# A nanobody against a bacterial DUF739 protein

The surface that this nanobody covers on its target, a bacterial DUF739 domain-containing protein, is part helix and part loop, with hydrophobic side chains interspersed among polar ones. All structures and binding changes described here are computational predictions, not observations.

Target sequence: MIKTNELKGIITKNGLTQKQIAGKIGITPKTFYEKMKKGVFGSDEIQIMIDFLGIENPSEIFFTKQVTLKDTKNN

Starting nanobody: DVQLVESGGGSVQAGGSLRLSCAASGRTSSIELMAWFRQAPGKEREFVVAIIRKIGVASYADSVKGRFTISVDNAKDTVYLQMNSLKPEDTAVYYCAAAYHVSIVESDMDYWGLGTQVTVSS

Predicted starting complex, target first:
């Protein structure tokens, strides 16, 4: 998923697994994986990850970047 | 249910400044994001800025970076948009939006205000 690729890279650069980050946030690994797949996290989870991973530019990672869906039947 | 009320719009000469406010009321505790969009006559509504209200992280459209600043007063459930160095191209109806999830995509917004007019004269 394009919107989560930088987060995956940061986790790997820190020598961590997604399972370890899930534990830090206080959610199950399954829940973390599904949030990574959707690219949607709550503000509390985002703050924990910023602090734990030392994320410098969180606005580039946690805001959904999605091409406008102009090819839907209504637009 | 959440209501959003914008204020602070008006007319200003190019190079001037305006400050918009958006007050949220109702069941605001689950709102993660507040945002501003704008729509000029005959154009599609476009993203301006969004903020994750609880942690203060913001994302700006390229066209407004360095000129516009968003801030939040969580005690009042209100966001402010300080618009400096205004240009005629900034003339639009400005809409406050709120969402349960962090996004800059218009269709992901759960609530909208009625809008406030900003007019910048050359």
């Amino acid at each position: 998923m394009i919107k989560t690729n930088e987060l995956k890279g940061i986790i790997t650069k820190n020598g961590l697994t997604q399972k370890q980050i899930a534990g830090k946030i206080g959610i199950t690994p399954k829940t973390f994986y599904e949030k990574m797949k959707k690219g949607v996290f709550g503000s509390d989870e985002i703050q924990i990850m910023i602090d734990f991973l030392g994320i410098e530019n969180p606005s580039e990672i946690f805001f959904t970047k999605q091409v406008t869906l102009k090819d839907t039947k209504n637009n | 249910d959440v209501q959003l009320v914008e204020s602070g719009g008006g007319s200003v000469q190019a190079g001037g400044s305006l400050r918009l406010s958006c007050a949220a009321s109702g069941r605001t505790s689950s709102i993660e994001l507040m945002a501003w969009f704008r729509q000029a006559p005959g154009k599609e509504r476009e993203f301006v800025v969004a903020i994750i209200r609880k942690i203060g992280v913001a994302s700006y459209a390229d066209s407004v970076k360095g000129r516009f600043t968003i801030s939040v007063d969580n005690a009042k459930d209100t966001v402010y948009l300080q618009m400096n160095s205004l240009k005629p191209e900034d003339t639009a109806v400005y809409y406050c939006a709120a969402a349960y999830h962090v996004s800059i995509v218009e269709s992901d917004m759960d609530y909208w205000g009625l809008g406030t007019q900003v007019t910048v004269s050359s």

Numbering runs sequentially along each chain, and every mutation is in the binder. At the outset, the binder's CDR1 hydrogen-bonds to target Ser43 through Glu32. CDR2 lies against the target's helical residues Ser43, Ile46, Gln47, Pro58 and Ser59, while CDR3 reaches its loop residues Val40 and Gln66. All three CDRs touch target Phe63.

## 1. Val102Ile

When Val102Ile is introduced into CDR3, the predicted complex is tighter. Like valine, isoleucine rests on target Phe63, but its backbone also hydrogen-bonds to target Thr64. Binder Ser103 and Ile104 gain hydrogen bonds to the Thr64 backbone, and Val105 meets target Lys65. The extra carbon may seat CDR3 so that it can pair with the target's loop. This becomes the best design so far.

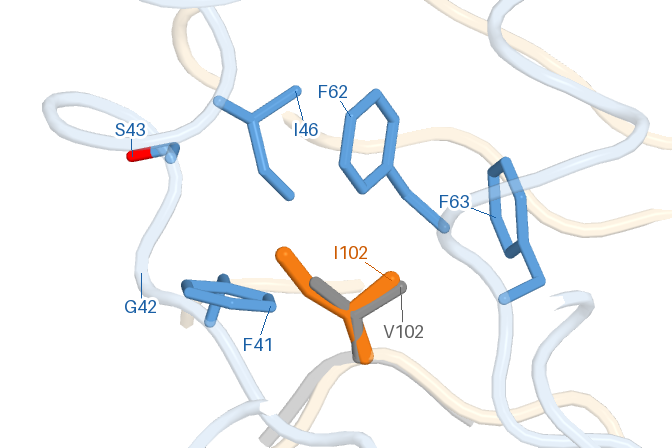
Val102Ile near target Ser43, Ile46 and Phe63, with the old side chain gray, the new one orange and target residues blue. Dashes in these pictures mark polar contacts in a single prediction; the discussion ignores those that don't recur across predictions.

## 2. Val57Tyr

The Val57Tyr mutant is predicted to bind less well and is dropped. In CDR2, valine touches target Pro58, Ser59 and Phe63. Tyrosine keeps Pro58 and reaches target Ile50 but gives up Ser59 and Phe63, apparently a poor exchange in this background.

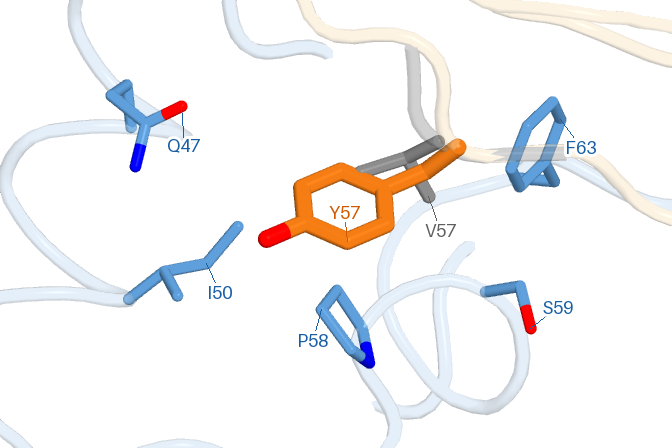
Val57Tyr with target Ile50, Pro58, Ser59 and Phe63.

## 3. Ile55Phe

By the model's reckoning, the Ile55Phe mutant is a far weaker binder than the best design so far. Ile55, in CDR2, lies against Ile46 and Gln47 on a target helix. The mutant cannot be placed reliably, so its contacts are unknown, but a rigid ring may be too broad for this spot.

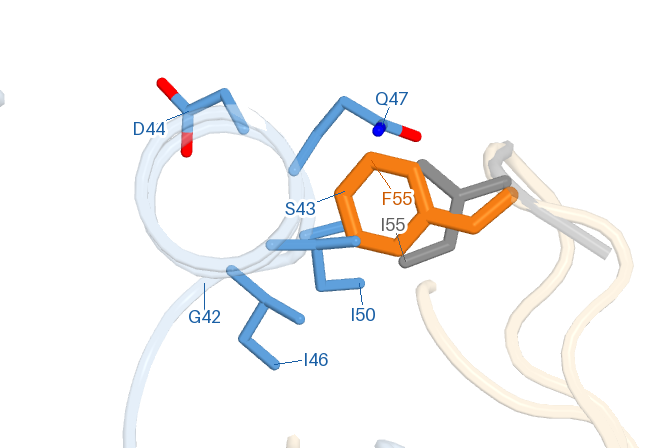
Ile55Phe laid onto the earlier design's pose, near target Ser43, Ile46 and Gln47.

## 4. Ser103Tyr

Grafting Ser103Tyr onto the best design so far greatly loosens its predicted grip. This CDR3 serine hydrogen-bonds to the backbone of target Thr64, and with tyrosine the binding geometry becomes uncertain. Tyrosine's hydroxyl sits much farther from the main chain and probably cannot make the same close approach.

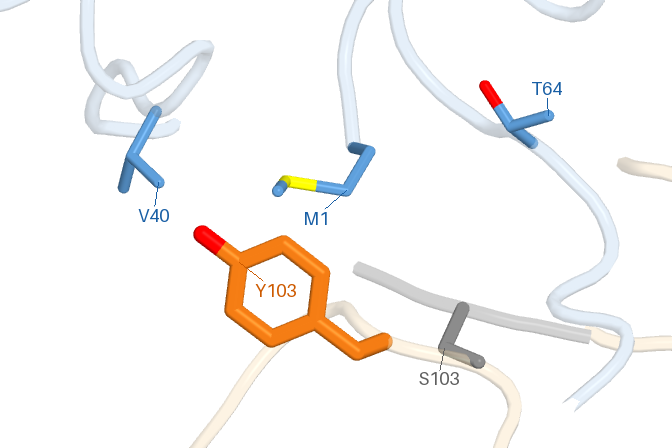
Ser103Tyr with target Met1, Val40 and Thr64.

## 5. Leu33Asn, Ala58Arg, Ser103Asp and Asp108Pro

The binder bearing Leu33Asn, Ala58Arg, Ser103Asp and Asp108Pro falls far short of the best design so far in predicted binding. Beforehand, Leu33 in CDR1 rests on target Phe63 and Ser103 bonds to target Thr64, while Ala58 grazes target Ser59 and Phe63 and Asp108 grazes Thr64. No dependable complex emerges. Altered charges and a backbone-constraining proline arrive together, so no single cause can be assigned.

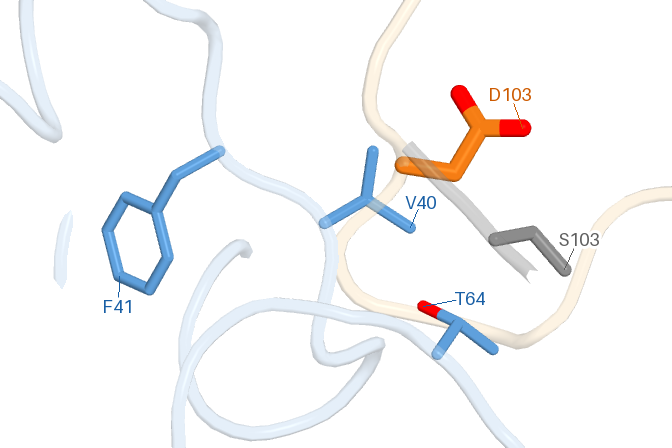
Ser103Asp laid onto the earlier design's pose, near target Val40, Phe41 and Thr64.

## 6. Ser103Asp

When Ser103Asp is introduced alone, the predicted complex is weaker. Its geometry is again unresolved. Aspartate cannot donate a hydrogen bond as serine does, and it brings a charge toward the backbone of target Thr64. Together with the tyrosine result, this suggests that the site suits a small, neutral hydroxyl.

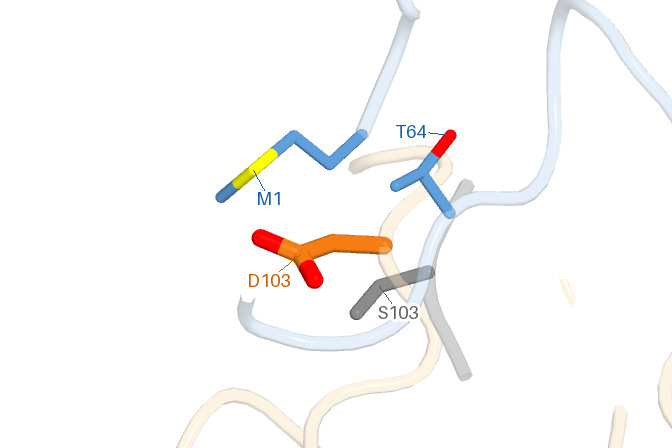
Ser103Asp with target Met1 and Thr64.

## 7. Ile52Met

The Ile52Met mutant shows about the same predicted binding and is not adopted. In CDR2, isoleucine touches target Ser43 and Phe63. The longer, flexible methionine keeps Phe63 and trades Ser43 for target Ile46 and Phe62, while binder Ile55 picks up Ser43. However, binder Ile102 loses its hydrogen bonds to target Thr64, which may cancel the added hydrophobic contact.

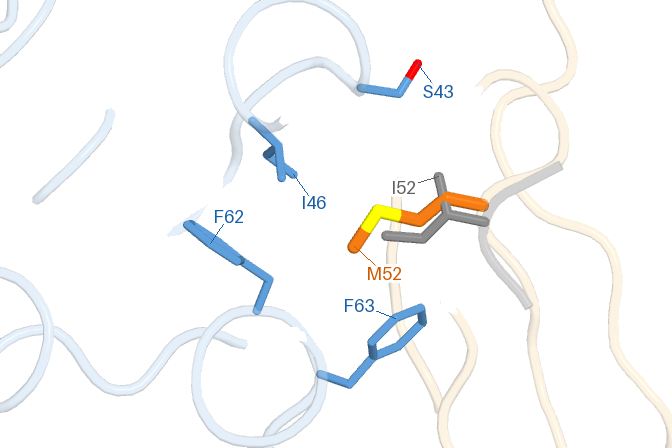
Ile52Met with target Ser43, Ile46, Phe62 and Phe63.

## 8. Val57Ile

By the model's reckoning, the Val57Ile mutant binds more weakly than the best design so far. Isoleucine retains target Pro58 and Phe63 but loses target Ser59. Although binder Ile55 gains target Ser43, binder Ile102 and Ser103 lose hydrogen bonds to the backbone of target Thr64. A small enlargement in CDR2 thus seems to disturb the seating of CDR3.

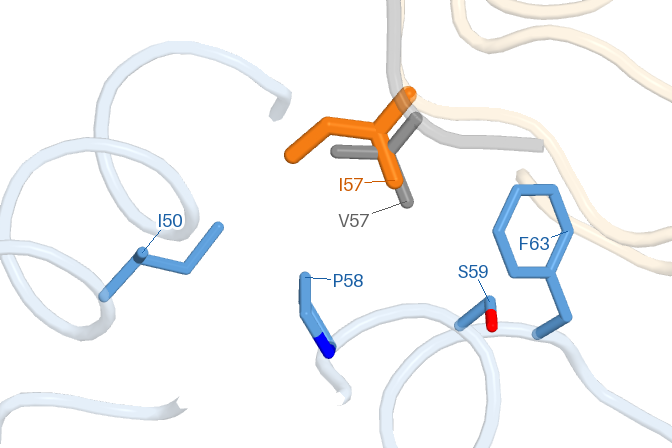
Val57Ile with target Ile50, Pro58, Ser59 and Phe63.

## 9. Ile52Ala, Ala58Phe, Ser59Phe and His101Lys

Grafting Ile52Ala, Ala58Phe, Ser59Phe and His101Lys onto the best design so far sharply weakens its predicted hold. Binder Ile52 and Ser59 ordinarily touch target Phe63, with Ala58 at its fringe, and His101 rests on target Val40. The mutant has no well-defined placement. A cavity at 52, crowding from the new rings or a charge beside Val40 could each contribute.

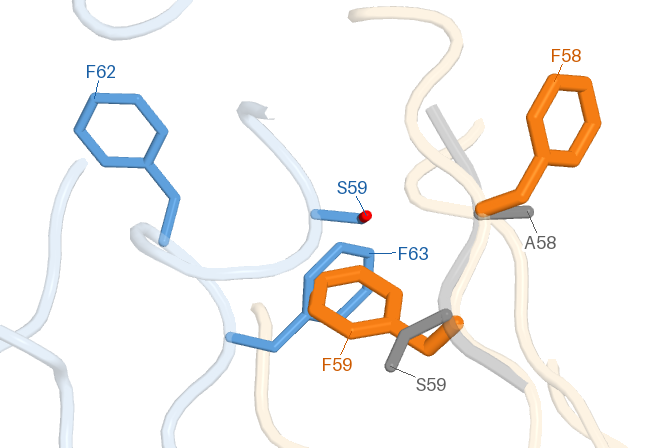
Ala58Phe and Ser59Phe laid onto the earlier design's pose, near target Ser59, Phe62 and Phe63.

## 10. His101Ile, Ile102Val, Ile104Asn and Ser107Gly

The binder bearing His101Ile, Ile102Val, Ile104Asn and Ser107Gly is predicted to perform far worse than the best design so far. These CDR3 mutations replace the residues that meet target Val40, Phe63, Thr64 and Lys65, along with Ser107, which has no stable contact. The new arrangement cannot be determined. Returning to Val102 undoes the earlier gain, though the other mutations may share responsibility.

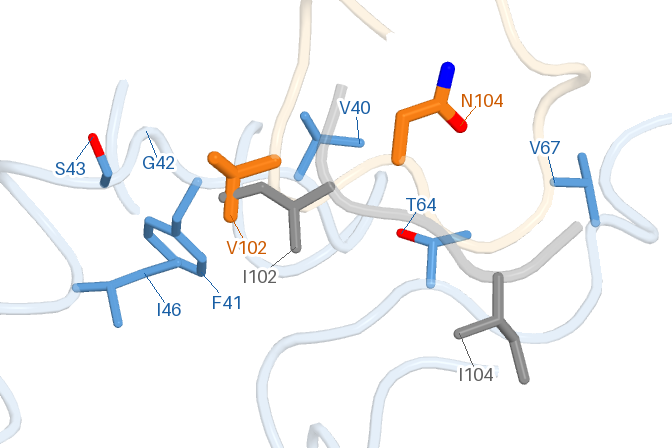
Ile102Val and Ile104Asn laid onto the earlier design's pose, near target Val40, Ile46 and Thr64.

## 11. Ala50Ser, His101Leu, Ile102Ser and Ile104Trp

When Ala50Ser, His101Leu, Ile102Ser and Ile104Trp are introduced, the predicted complex is much weaker. Ala50 in CDR2 and both CDR3 isoleucines normally contact target Phe63, and His101 contacts target Val40. The model finds no convincing fit for the mutant. Polar serines and a bulky tryptophan plausibly spoil the enclosure of Phe63, but their effects cannot be separated.

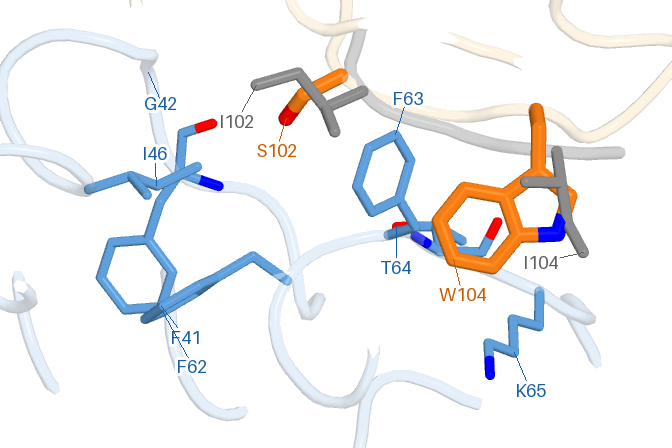
Ile104Trp and Ile102Ser laid onto the earlier design's pose, near target Phe62, Phe63, Thr64 and Lys65.

## 12. Val57Thr

The Val57Thr mutant is predicted to bind far worse and is set aside. Threonine has nearly the shape of valine but puts a hydroxyl in place of a methyl, where valine meets target Pro58, Ser59 and Phe63. With no trustworthy structure, one can only infer that a polar group so near the main chain is costly here.

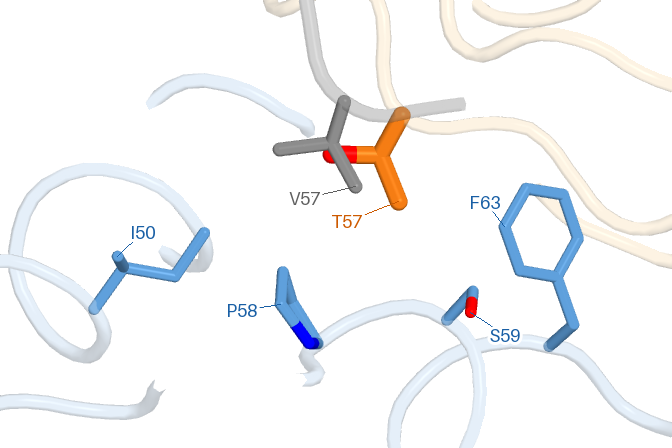
Val57Thr with target Ile50, Pro58, Ser59 and Phe63.

## 13. Lys54Asn

By the model's reckoning, the Lys54Asn mutant is a weaker binder than the best design so far. This CDR2 lysine only brushes target Ser43, and the mutant's position on the target is uncertain. So marginal a contact does not explain the loss.

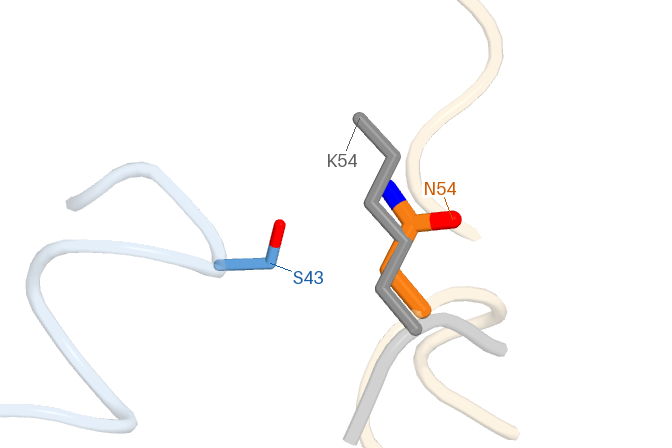
Lys54Asn with target Ser43.

## 14. Ile52Thr

Grafting Ile52Thr onto the best design so far greatly reduces its predicted affinity. Ile52 spans target Ser43 and Phe63, and with threonine the model settles on no clear complex. Since methionine is tolerated, the likely problem is that threonine is too short and polar to cover the Phe63 ring.

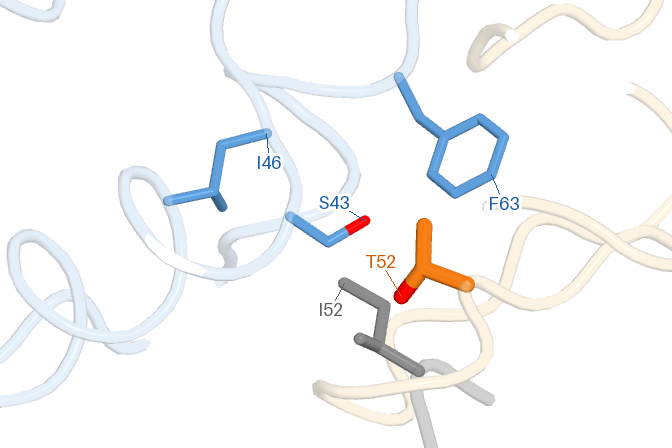
Ile52Thr with target Ser43, Ile46 and Phe63.

## 15. Ser30Gly, Leu33Thr, Ile52Met and Val57Tyr

The binder bearing Ser30Gly, Leu33Thr, Ile52Met and Val57Tyr outperforms the best design so far in predicted binding, and takes its place. In CDR1, position 30 has no lasting target contact either way, and Thr33 touches target Phe63 as leucine does. Met52 keeps Phe63 and exchanges target Ser43 for Phe62. Tyr57 again lies on target Ile50 and Pro58, leaving Ser59 and Phe63.

Nearby, the backbone of binder Ala58 gains a hydrogen bond to target Ser59, and binder Ile55 shifts from target Gln47 to Ser43. Binder Ile102 gains target Ile46 but loses its hydrogen bonds to Thr64. On their own, Met52 is neutral and Tyr57 unfavorable, so the gain may come from their combination or involve the CDR1 mutations, which are not tested alone.

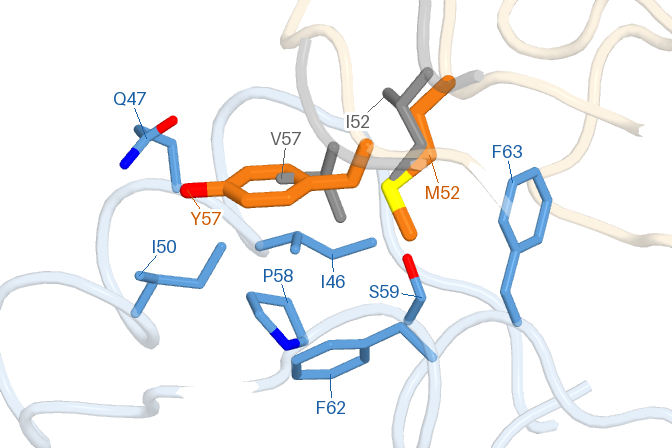
Val57Tyr and Ile52Met with target Ile46, Ile50, Pro58, Phe62 and Phe63.

## 16. Ile104Thr

When Ile104Thr is introduced, the predicted complex is much tighter. In the preceding design, this CDR3 isoleucine lies against target Phe63, Thr64 and Lys65 without hydrogen bonding. Threonine keeps Phe63 and bonds to the Thr64 backbone through both its main chain and its side chain. Binder Ile102 and Ser103 also gain bonds to that backbone, and Ile102 moves from target Ile46 to Ser43.

Threonine appears to suit a boundary site, offering a methyl for an aromatic neighbor and a hydroxyl for exposed backbone. The mutant becomes the best design so far.

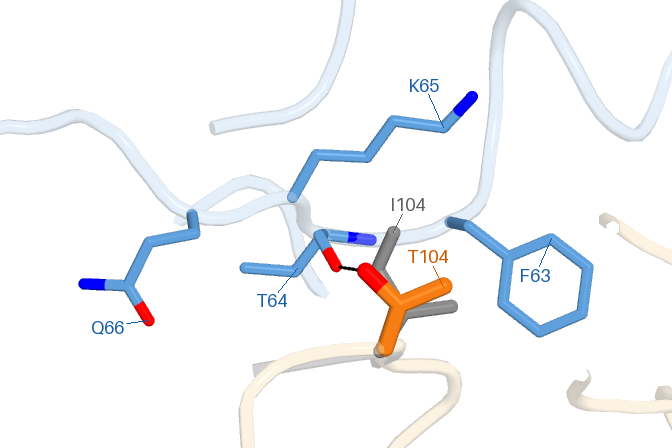
Ile104Thr with target Phe63, Thr64, Lys65 and Gln66.

## 17. Ile102Tyr

The Ile102Tyr mutant is predicted to bind far worse and is discarded. Tyrosine preserves isoleucine's contacts with target Ser43 and Phe63 and its backbone bond to Thr64. It also reaches target Ile46, and binder Lys54 gains Ser43. Yet binder Glu32 loses its hydrogen bonds to the side chain and backbone of Ser43. The large ring probably displaces this polar anchor, at a cost the added packing cannot repay.

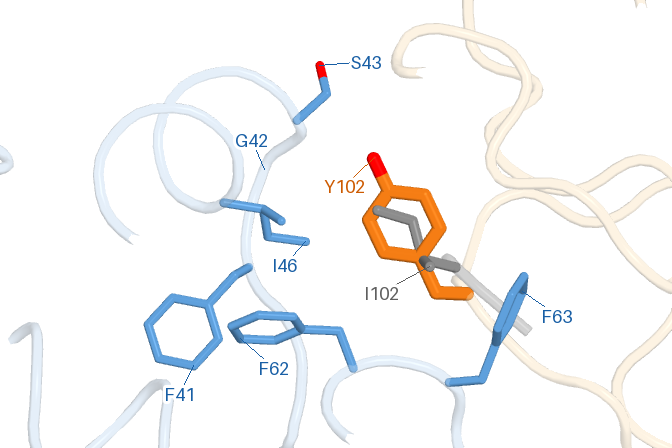
Ile102Tyr with target Ser43, Ile46, Phe62 and Phe63.

## What the target wants from a binder

The best design overall is mutant 16, which carries Ser30Gly, Leu33Thr, Ile52Met, Val57Tyr, Val102Ile and Ile104Thr. Its interface is modelled with confidence, and its predicted binding is far better than that of the starting nanobody.

Final nanobody: DVQLVESGGGSVQAGGSLRLSCAASGRTSGIETMAWFRQAPGKEREFVVAIMRKIGYASYADSVKGRFTISVDNAKDTVYLQMNSLKPEDTAVYYCAAAYHISTVESDMDYWGLGTQVTVSS

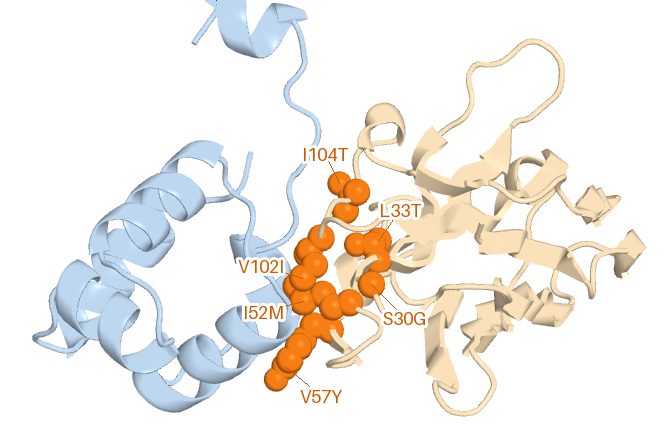
The whole final complex, with the target pale blue, the binder pale orange and the side chains that differ from the start as orange spheres.

The predictions favor a close enclosure of target Phe63, here made by binder Ala50, Met52, Ser59, Ile102 and Thr104. Position 52 prefers a sizeable hydrophobic side chain, either isoleucine or methionine, and position 102 prefers isoleucine to valine or tyrosine. Binder Ile55 covers target Ser43 and Ile46. At position 57, valine is best in the earlier background, while tyrosine on target Ile50 and Pro58 succeeds only alongside other mutations.

They also favor hydrogen bonds around this core. Binder residues 102 to 104 pair with the backbone of target Thr64, helped by small hydroxyl side chains at 103 and 104, and binder Glu32 holds target Ser43. At the edges, binder His101 meets target Val40, and Val105 meets target Thr64, Lys65 and Gln66.

The predictions disfavor the aromatic rings tried at binder positions 55, 102 and 103, threonine at 52 or 57, aspartate at 103 and asparagine at 54. Added packing appears to help little when it costs the hydrogen bonds to target Ser43 or Thr64.